# A nanobody against a DUF2007 domain

The starting design is a nanobody that sits against the DUF2007 domain-containing protein of Ancylomarina mainly through CDR2. This segment lies across a target helix and pairs its backbone with a target loop, while CDR3 reaches the same helix. Structures and binding effects alike are predictions drawn from computer models of the interface, and none is measured.

Target sequence: MTEGKESVCVFKGSIIDVNYYMECLDEIGISSIIKDDFQSGIHAGFIGGSPEAIELLVDMDNAEKALECIKGLQE

Starting binder sequence: EVQLVESGGGLVQPGRSLTLSCAASGFTVSTYNMGWYRQAPGKQRELVAAILKYLIYYADSVKGRFTISRDNAKNSIYLQMNSLRPEDTALYYCAAIERRRPTTYYWGQGTQVTVSS

The predicted pose of the binder on its target:
Amino acid sequence: MTEGKESVCVFKGSIIDVNYYMECLDEIGISSIIKDDFQSGIHAGFIGGSPEAIELLVDMDNAEKALECIKGLQE
Amino acid sequence: EVQLVESGGGLVQPGRSLTLSCAASGFTVSTYNMGWYRQAPGKQRELVAAILKYLIYYADSVKGRFTISRDNAKNSIYLQMNSLRPEDTALYYCAAIERRRPTTYYWGQGTQVTVSS
Repeated sequence: MTEGKESVCVFKGSIIDVNYYMECLDEIGISSIIKDDFQSGIHAGFIGGSPEAIELLVDMDNAEKALECIKGLQE
Repeated sequence: EVQLVESGGGLVQPGRSLTLSCAASGFTVSTYNMGWYRQAPGKQRELVAAILKYLIYYADSVKGRFTISRDNAKNSIYLQMNSLRPEDTALYYCAAIERRRPTTYYWGQGTQVTVSS
């Protein structure tokens, strides 16, 4: 059982790119989430804020693998 | 070939509602990221709402007033626009966005929404 588990940002950019990377990470078994922006009102179950400044987070344990995957997709 | 045809725009008074429709052909709307963009005179085109594989997005300026939806049986997406404001006046575009890189956008010709006063 893991408590106090940290998330780290592995990409910040457009929501289109974030969604693409979330799909690619899912294919290799890495769960990811979007950073919750309290001021944007994400509490309504939808993502808001600037669509060009979305932060993609993964669990710290997956950070290196996620970064390598994303780097390989940015060609 | 991918085609997108928007409809439902018009001239309305502030506080009223409109529903925009986007009919797609040449692809299945459920297999693409789909979005509504808008462009007001003198401004850059901006993303208003999107249905993505993992996310639904709304711009802060429309959240709570606009709702994007998809009807797979009609191969269409919609934008329900409530409580319209003069600031919503723009040419609204439907977009189909490939889920792969390099990302290709397909655009409709747009439908004009004008909120007077």

Numbering runs sequentially along each chain and follows no antibody scheme. On the helix, binder L52 rests against target I15 and N19, and the backbones of binder K53 and Y54 hydrogen-bond to N19. At the loop, binder I56 and Y58 form main-chain hydrogen bonds with target I47. Each design is made from, and compared with, the best one so far, called the parent.

## The helix face

The predicted affinity class for L52→V is compromised. In the parent, this CDR2 leucine lies against target I15 and N19; with valine, the binder cannot be placed reliably. Valine is shorter and branches next to the backbone, so it may fail to reach the surface that leucine covers. The parent stays.

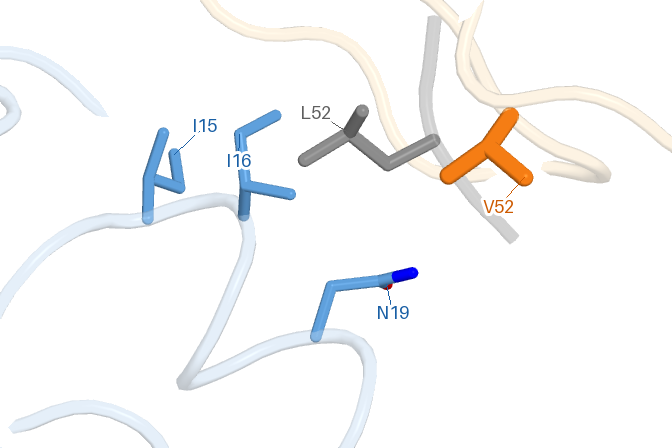
L52→V, laid onto the parent's pose beside target I15, I16 and N19, with the old side chain gray, the new one orange and target residues blue. Each close-up shows one of several predicted models, with close polar atoms joined by dashes; the description keeps to bonds found in a majority of the models.

Introducing R101→N into CDR3 lowers the binder's computed affinity. The arginine forms a salt bridge with target D17, leans on Y20 and hydrogen-bonds to Y21. Asparagine has neither its charge nor its reach, a plausible cause, although the variant's pose is too uncertain to show what is lost. R101 is retained.

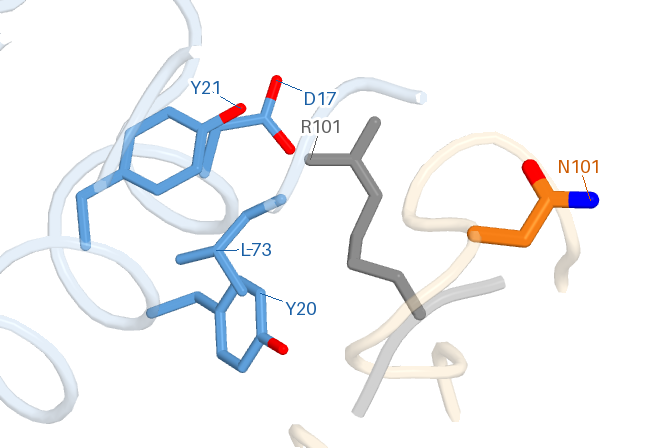
R101→N, with target D17, Y20, Y21 and L73.

K53→L, compared with the parent, is predicted to leave affinity about the same. The CDR2 lysine has a salt bridge to target E23 and a backbone hydrogen bond to N19, whereas leucine only grazes those residues. Binder R100 meanwhile settles against target Y20. Either this compensates or the exposed ion pair is worth little, and the substitution is not carried forward.

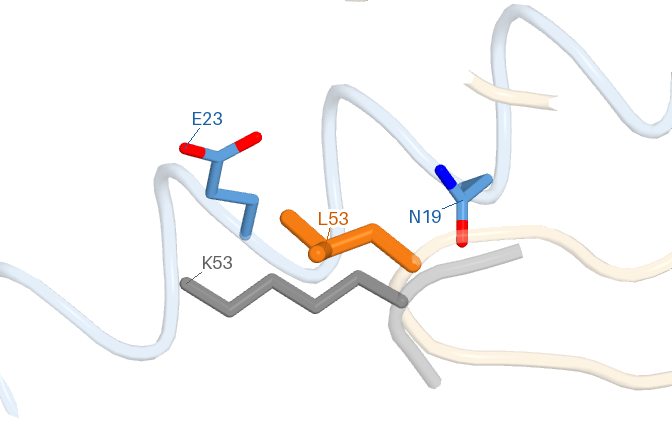
K53→L, with target N19 and E23.

The binder is altered by L52→G and Y105→M, and its modelled grip loosens. Glycine removes the side chain that meets target I15 and N19 and makes the backbone more flexible, while Y105 in CDR3 only brushes target I16 to begin with. No dependable pose emerges. The valine result points to position 52 as the likelier cause, but the substitutions are not separated here, and neither is kept.

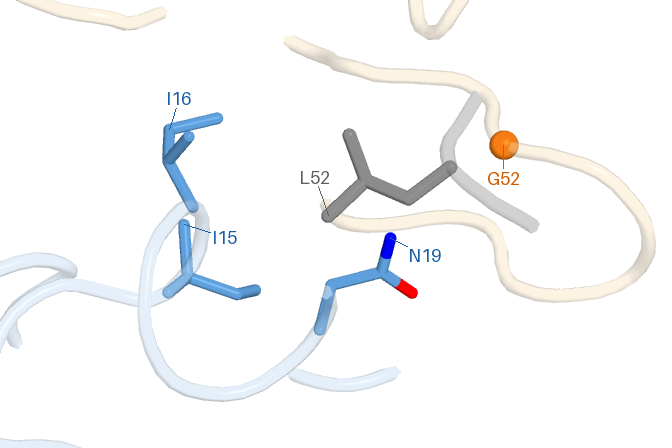
L52→G, laid onto the parent's pose, with target I15, I16 and N19.

## Between the helix and the target loop

For L55→V with Y58→F, both in CDR2, predicted affinity is improved. Valine keeps the leucine's hydrophobic contacts with target I15, I34 and I47 but gives up N19 and M22. Phenylalanine, like tyrosine, lies against target F46 and bonds through its backbone to I47, so the hydroxyl appears dispensable. Elsewhere, binder P102 gains contact with target Y20 as R101 loses it, and binder Y57 leaves target I15. A compact side chain may suit the isoleucine cluster, though neither substitution can be credited alone. This design becomes the parent.

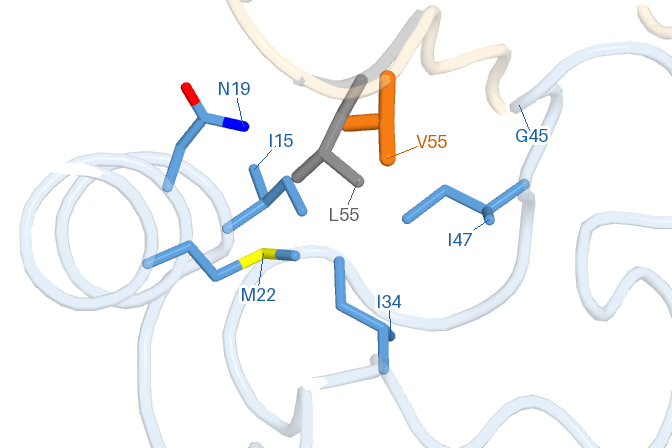
L55→V, with target I15, N19, M22, I34, G45 and I47.

Introducing L52→P, I56→D and R99→T lowers expected affinity sharply. In the parent, L52 covers target I15, I16 and N19, the I56 backbone pairs with target G45 and I47, and R99 in CDR3 merely skims target Y20 and E23. The variant has no trustworthy placement. Proline could distort CDR2, and aspartate brings a charge beside a largely nonpolar loop, but their shares of the loss are unknown. The parent is unchanged.

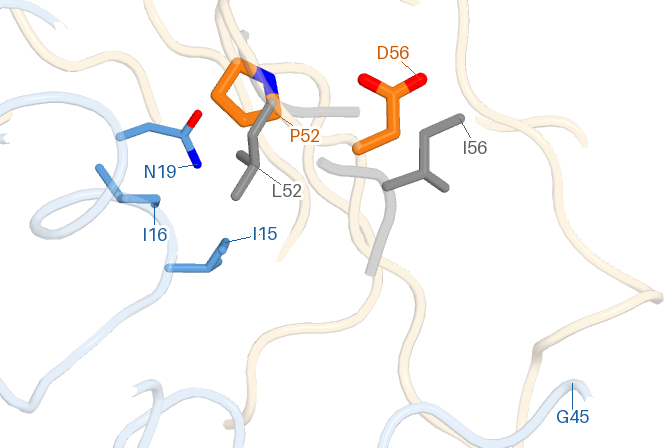
L52→P and I56→D, with target I15, I16, N19 and G45.

F58→V, set against the parent, is predicted to enhance affinity. Valine preserves the main-chain hydrogen bond with target I47, but the ring's contact with F46 disappears, and binder V55 draws away from target I15. These lost contacts do not explain the gain, though the result suggests that the backbone pairing needs no aromatic ring. The V58 design is the new parent.

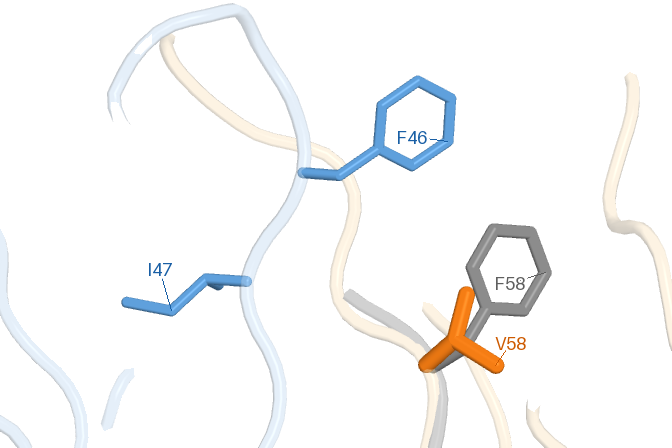
F58→V, with target F46 and I47.

## The acidic patch, Y20 and F46

The binder receives Y54→R and R100→K, and its computed hold on the target is greatly weakened. Y54 lies along target M22, E23 and D26, hydrogen-bonding to D26 and, through its backbone, to N19. Arginine forms salt bridges with E23 and D26 but loses M22 and N19. In CDR3, lysine keeps none of R100's contacts with target Y20, E23 and E27; binder P102 also leaves Y20, while R101 returns to target D17, Y20 and Y21. The new ion pairs apparently cannot repay the combined losses, and both substitutions are dropped.

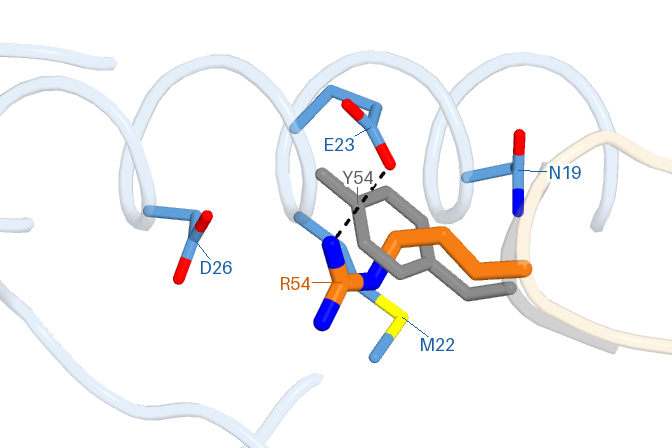
Y54→R, with target N19, M22, E23 and D26.

With P102→W, predicted affinity is severely compromised. The proline rests on target Y20, whereas tryptophan lies against I15 and I16. Binder R100 loses its salt bridges to target E23 and E27, although binder R99 picks up E23 and V55 regains I15. Exchanging a small, rigid residue for a bulky one probably rearranges CDR3 at a cost that the new packing does not cover. The parent stands.

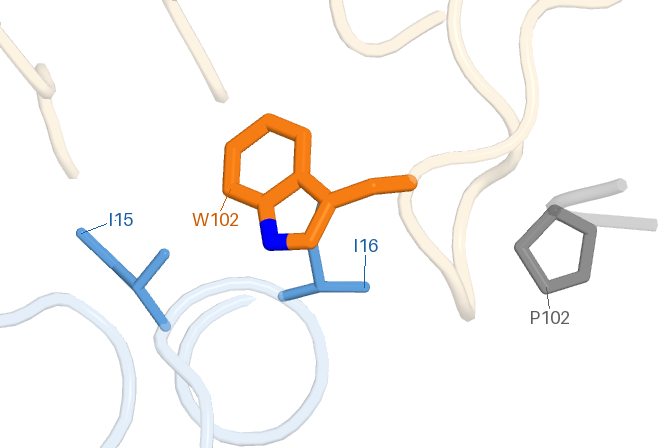
P102→W, with the parent laid onto the new pose beside target I15 and I16.

Introducing V58→Y and T104→D greatly lowers modelled affinity. Tyrosine adds contact with target F46 and keeps the backbone bond to I47, while position 104 in CDR3 has no lasting contact before or after. Binder V55 regains target I15, but binder L47 parts from target P51 and binder R100 from target Y20. The new negative charge might disturb the arginine-rich CDR3, yet the contacts give no clear account of so large a loss. Neither substitution is adopted.

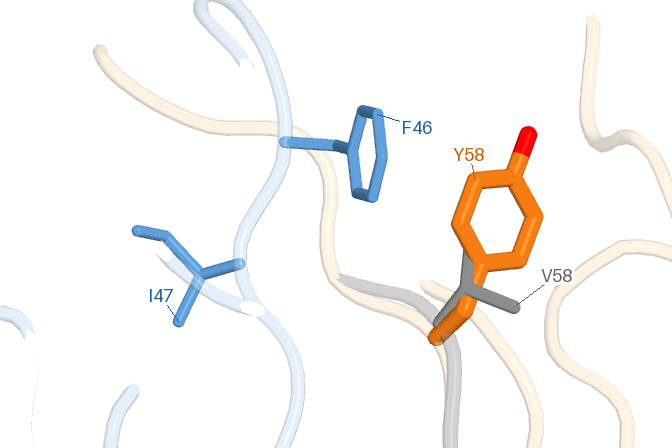
V58→Y, with target F46 and I47.

The combination of Y32→A, R100→S and P102→H is predicted to enhance affinity over the parent. Serine gives up the arginine's salt bridges to target E23 and E27 and replaces its packing against Y20 with a backbone hydrogen bond. Histidine loses the proline's contact with Y20, and position 32 in CDR1 has no stable partner in either form.

Around them, binder N33 gains a hydrogen bond to target N19, V55 meets target I15 and R99 meets target I16. Binder K53 ceases to pack against target E23, and I56 loses its backbone bond to target G45. Smaller side chains may let the loops settle more favorably on the helix, but no single substitution is isolated. All three pass into the new parent.

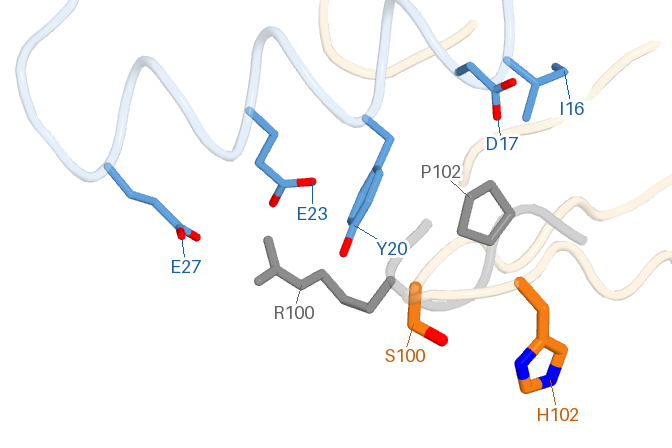
R100→S and P102→H, with target I16, D17, Y20, E23 and E27.

## Along CDR2, from position 54 to 58

The binder is altered by Y54→K and I56→Q, and its expected grip becomes far looser. The parent's Y54 spans target M22, E23 and D26, and its I56 lies against target F46 while pairing with the I47 backbone. The variant's binding mode is unresolved. Both replacements are flexible and polar, and may cover these surfaces poorly even though lysine complements the nearby acids. The parent is kept.

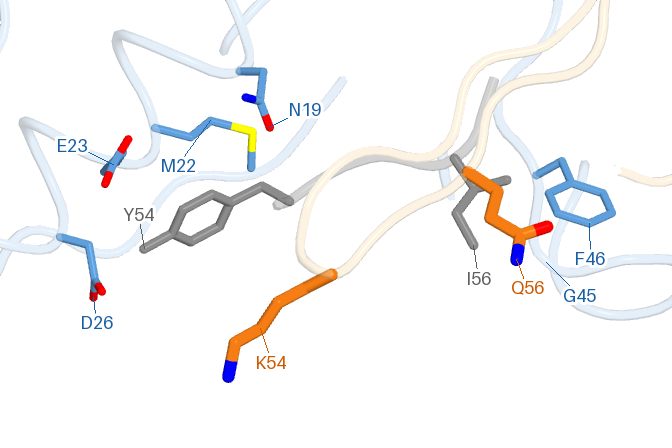
Y54→K and I56→Q, laid onto the parent's pose, with target N19, M22, E23, D26, G45 and F46.

For Y57→R with I97→L, computed affinity is heavily compromised. Y57 fits against target I47, G48 and P51 and hydrogen-bonds to the G49 backbone, while I97 in CDR3 touches target I16. A flat ring suits the exposed backbone of a glycine-rich loop, and arginine may be a poor substitute. Without a reliable pose or a separate test, however, the changed branching at 97 could also matter. The design is set aside.

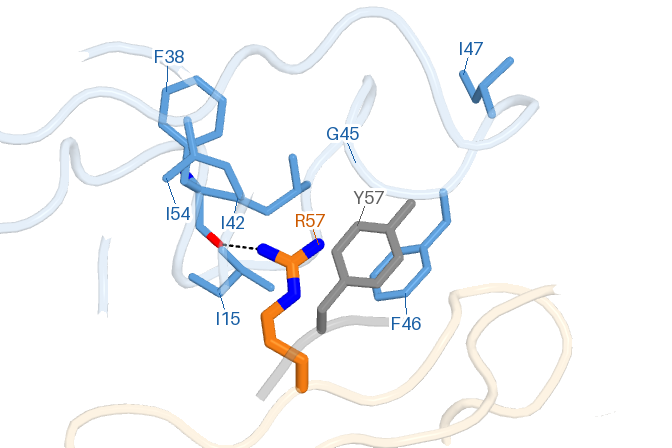
Y57→R, with target residues including I15, G45, F46 and I47.

Introducing V58→Y and T104→E keeps predicted affinity roughly level. In this parent valine already reaches target F46 and pairs with I47, and tyrosine does the same. Position 104 still has no consistent partner. The contrast with the earlier V58→Y design could reflect glutamate in place of aspartate or the remodelled CDR3. The parent remains.

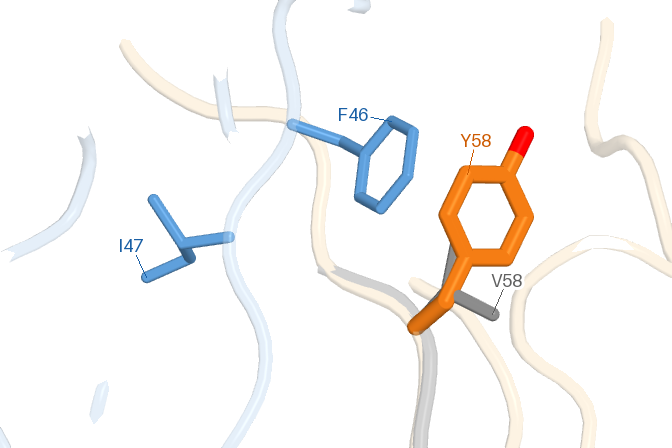
V58→Y, beside target F46 and I47.

Together, N33→Y, Y54→N and S100→W are predicted to reduce affinity steeply relative to the parent. Each alters a residue that hydrogen-bonds to the target helix: N33 to N19, Y54 to N19 and D26, and S100 to Y20. The variant cannot be positioned with confidence. Large rings at 33 and 100 may crowd the helix, while asparagine is probably too short to cover the tyrosine's patch. None is carried forward.

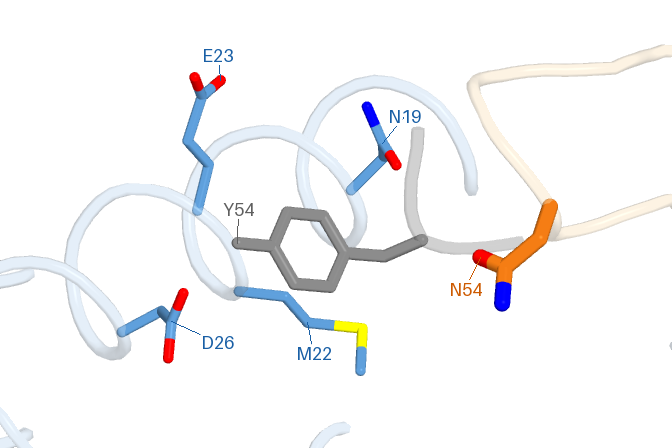
Y54→N, laid onto the parent's pose, with target N19, M22, E23 and D26.

The binder takes T28→S and V58→Y, and its modelled grip stays much as it was. Position 28 in CDR1 makes no persistent contact either way, and tyrosine again reproduces valine's contacts with target F46 and I47. In this background, position 58 seems to accept either side chain. The parent is retained.

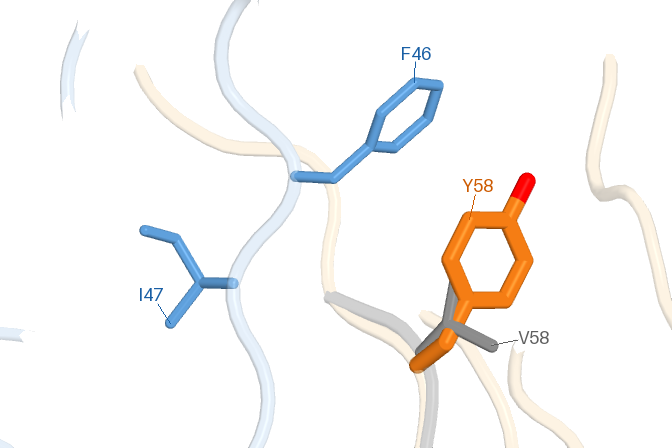
V58→Y, shown with target F46 and I47.

## The whole interface

The best design carries L55→V, Y58→V, Y32→A, R100→S and P102→H. It is predicted to bind far better than the starting design, with moderate confidence in its modelled interface.

Final binder sequence: EVQLVESGGGLVQPGRSLTLSCAASGFTVSTANMGWYRQAPGKQRELVAAILKYVIYVADSVKGRFTISRDNAKNSIYLQMNSLRPEDTALYYCAAIERSRHTTYYWGQGTQVTVSS

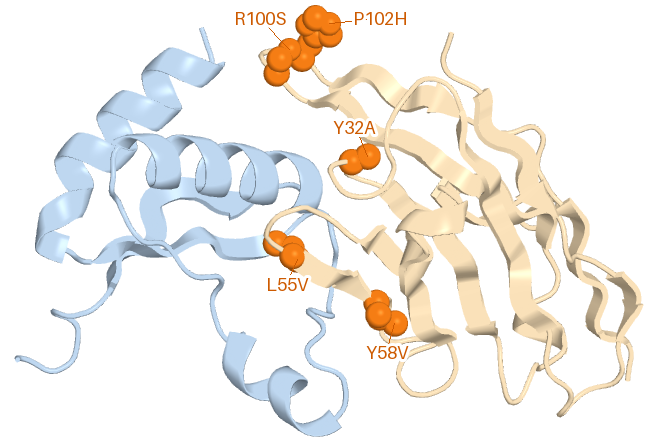
The whole final complex, with the target pale blue, the binder pale orange and side chains that differ from the start as orange spheres.

The predictions favor a CDR2 that joins the target's helix to its loop. On the helix, they favor leucine at binder position 52, against target I15, I16 and N19, and tyrosine at 54, across target M22, E23 and D26. Valine at 55 fits among the target's isoleucines. At the loop, binder positions 56 and 58 pair with the backbone of target I47 and offer nonpolar surface to F46, while tyrosine at 57 covers the stretch from I47 to P51. Valine suffices at 58, where the final background also tolerates tyrosine.

Around this core, the favored design has small polar residues at 33 and 100, which hydrogen-bond to target N19 and Y20. Its R99 pairs with target D17, and its R101 reaches the backbone of target G72, L73 and E75.

The predictions disfavor shortening L52, asparagine at 101 and tryptophan at 102. Designs that put charged or amide side chains at 54, 56 or 57 also fare poorly, although that evidence comes from combined substitutions. Despite the acidic patch on the helix, the models appear to reward well-fitted nonpolar contacts and backbone hydrogen bonds more dependably than added salt bridges.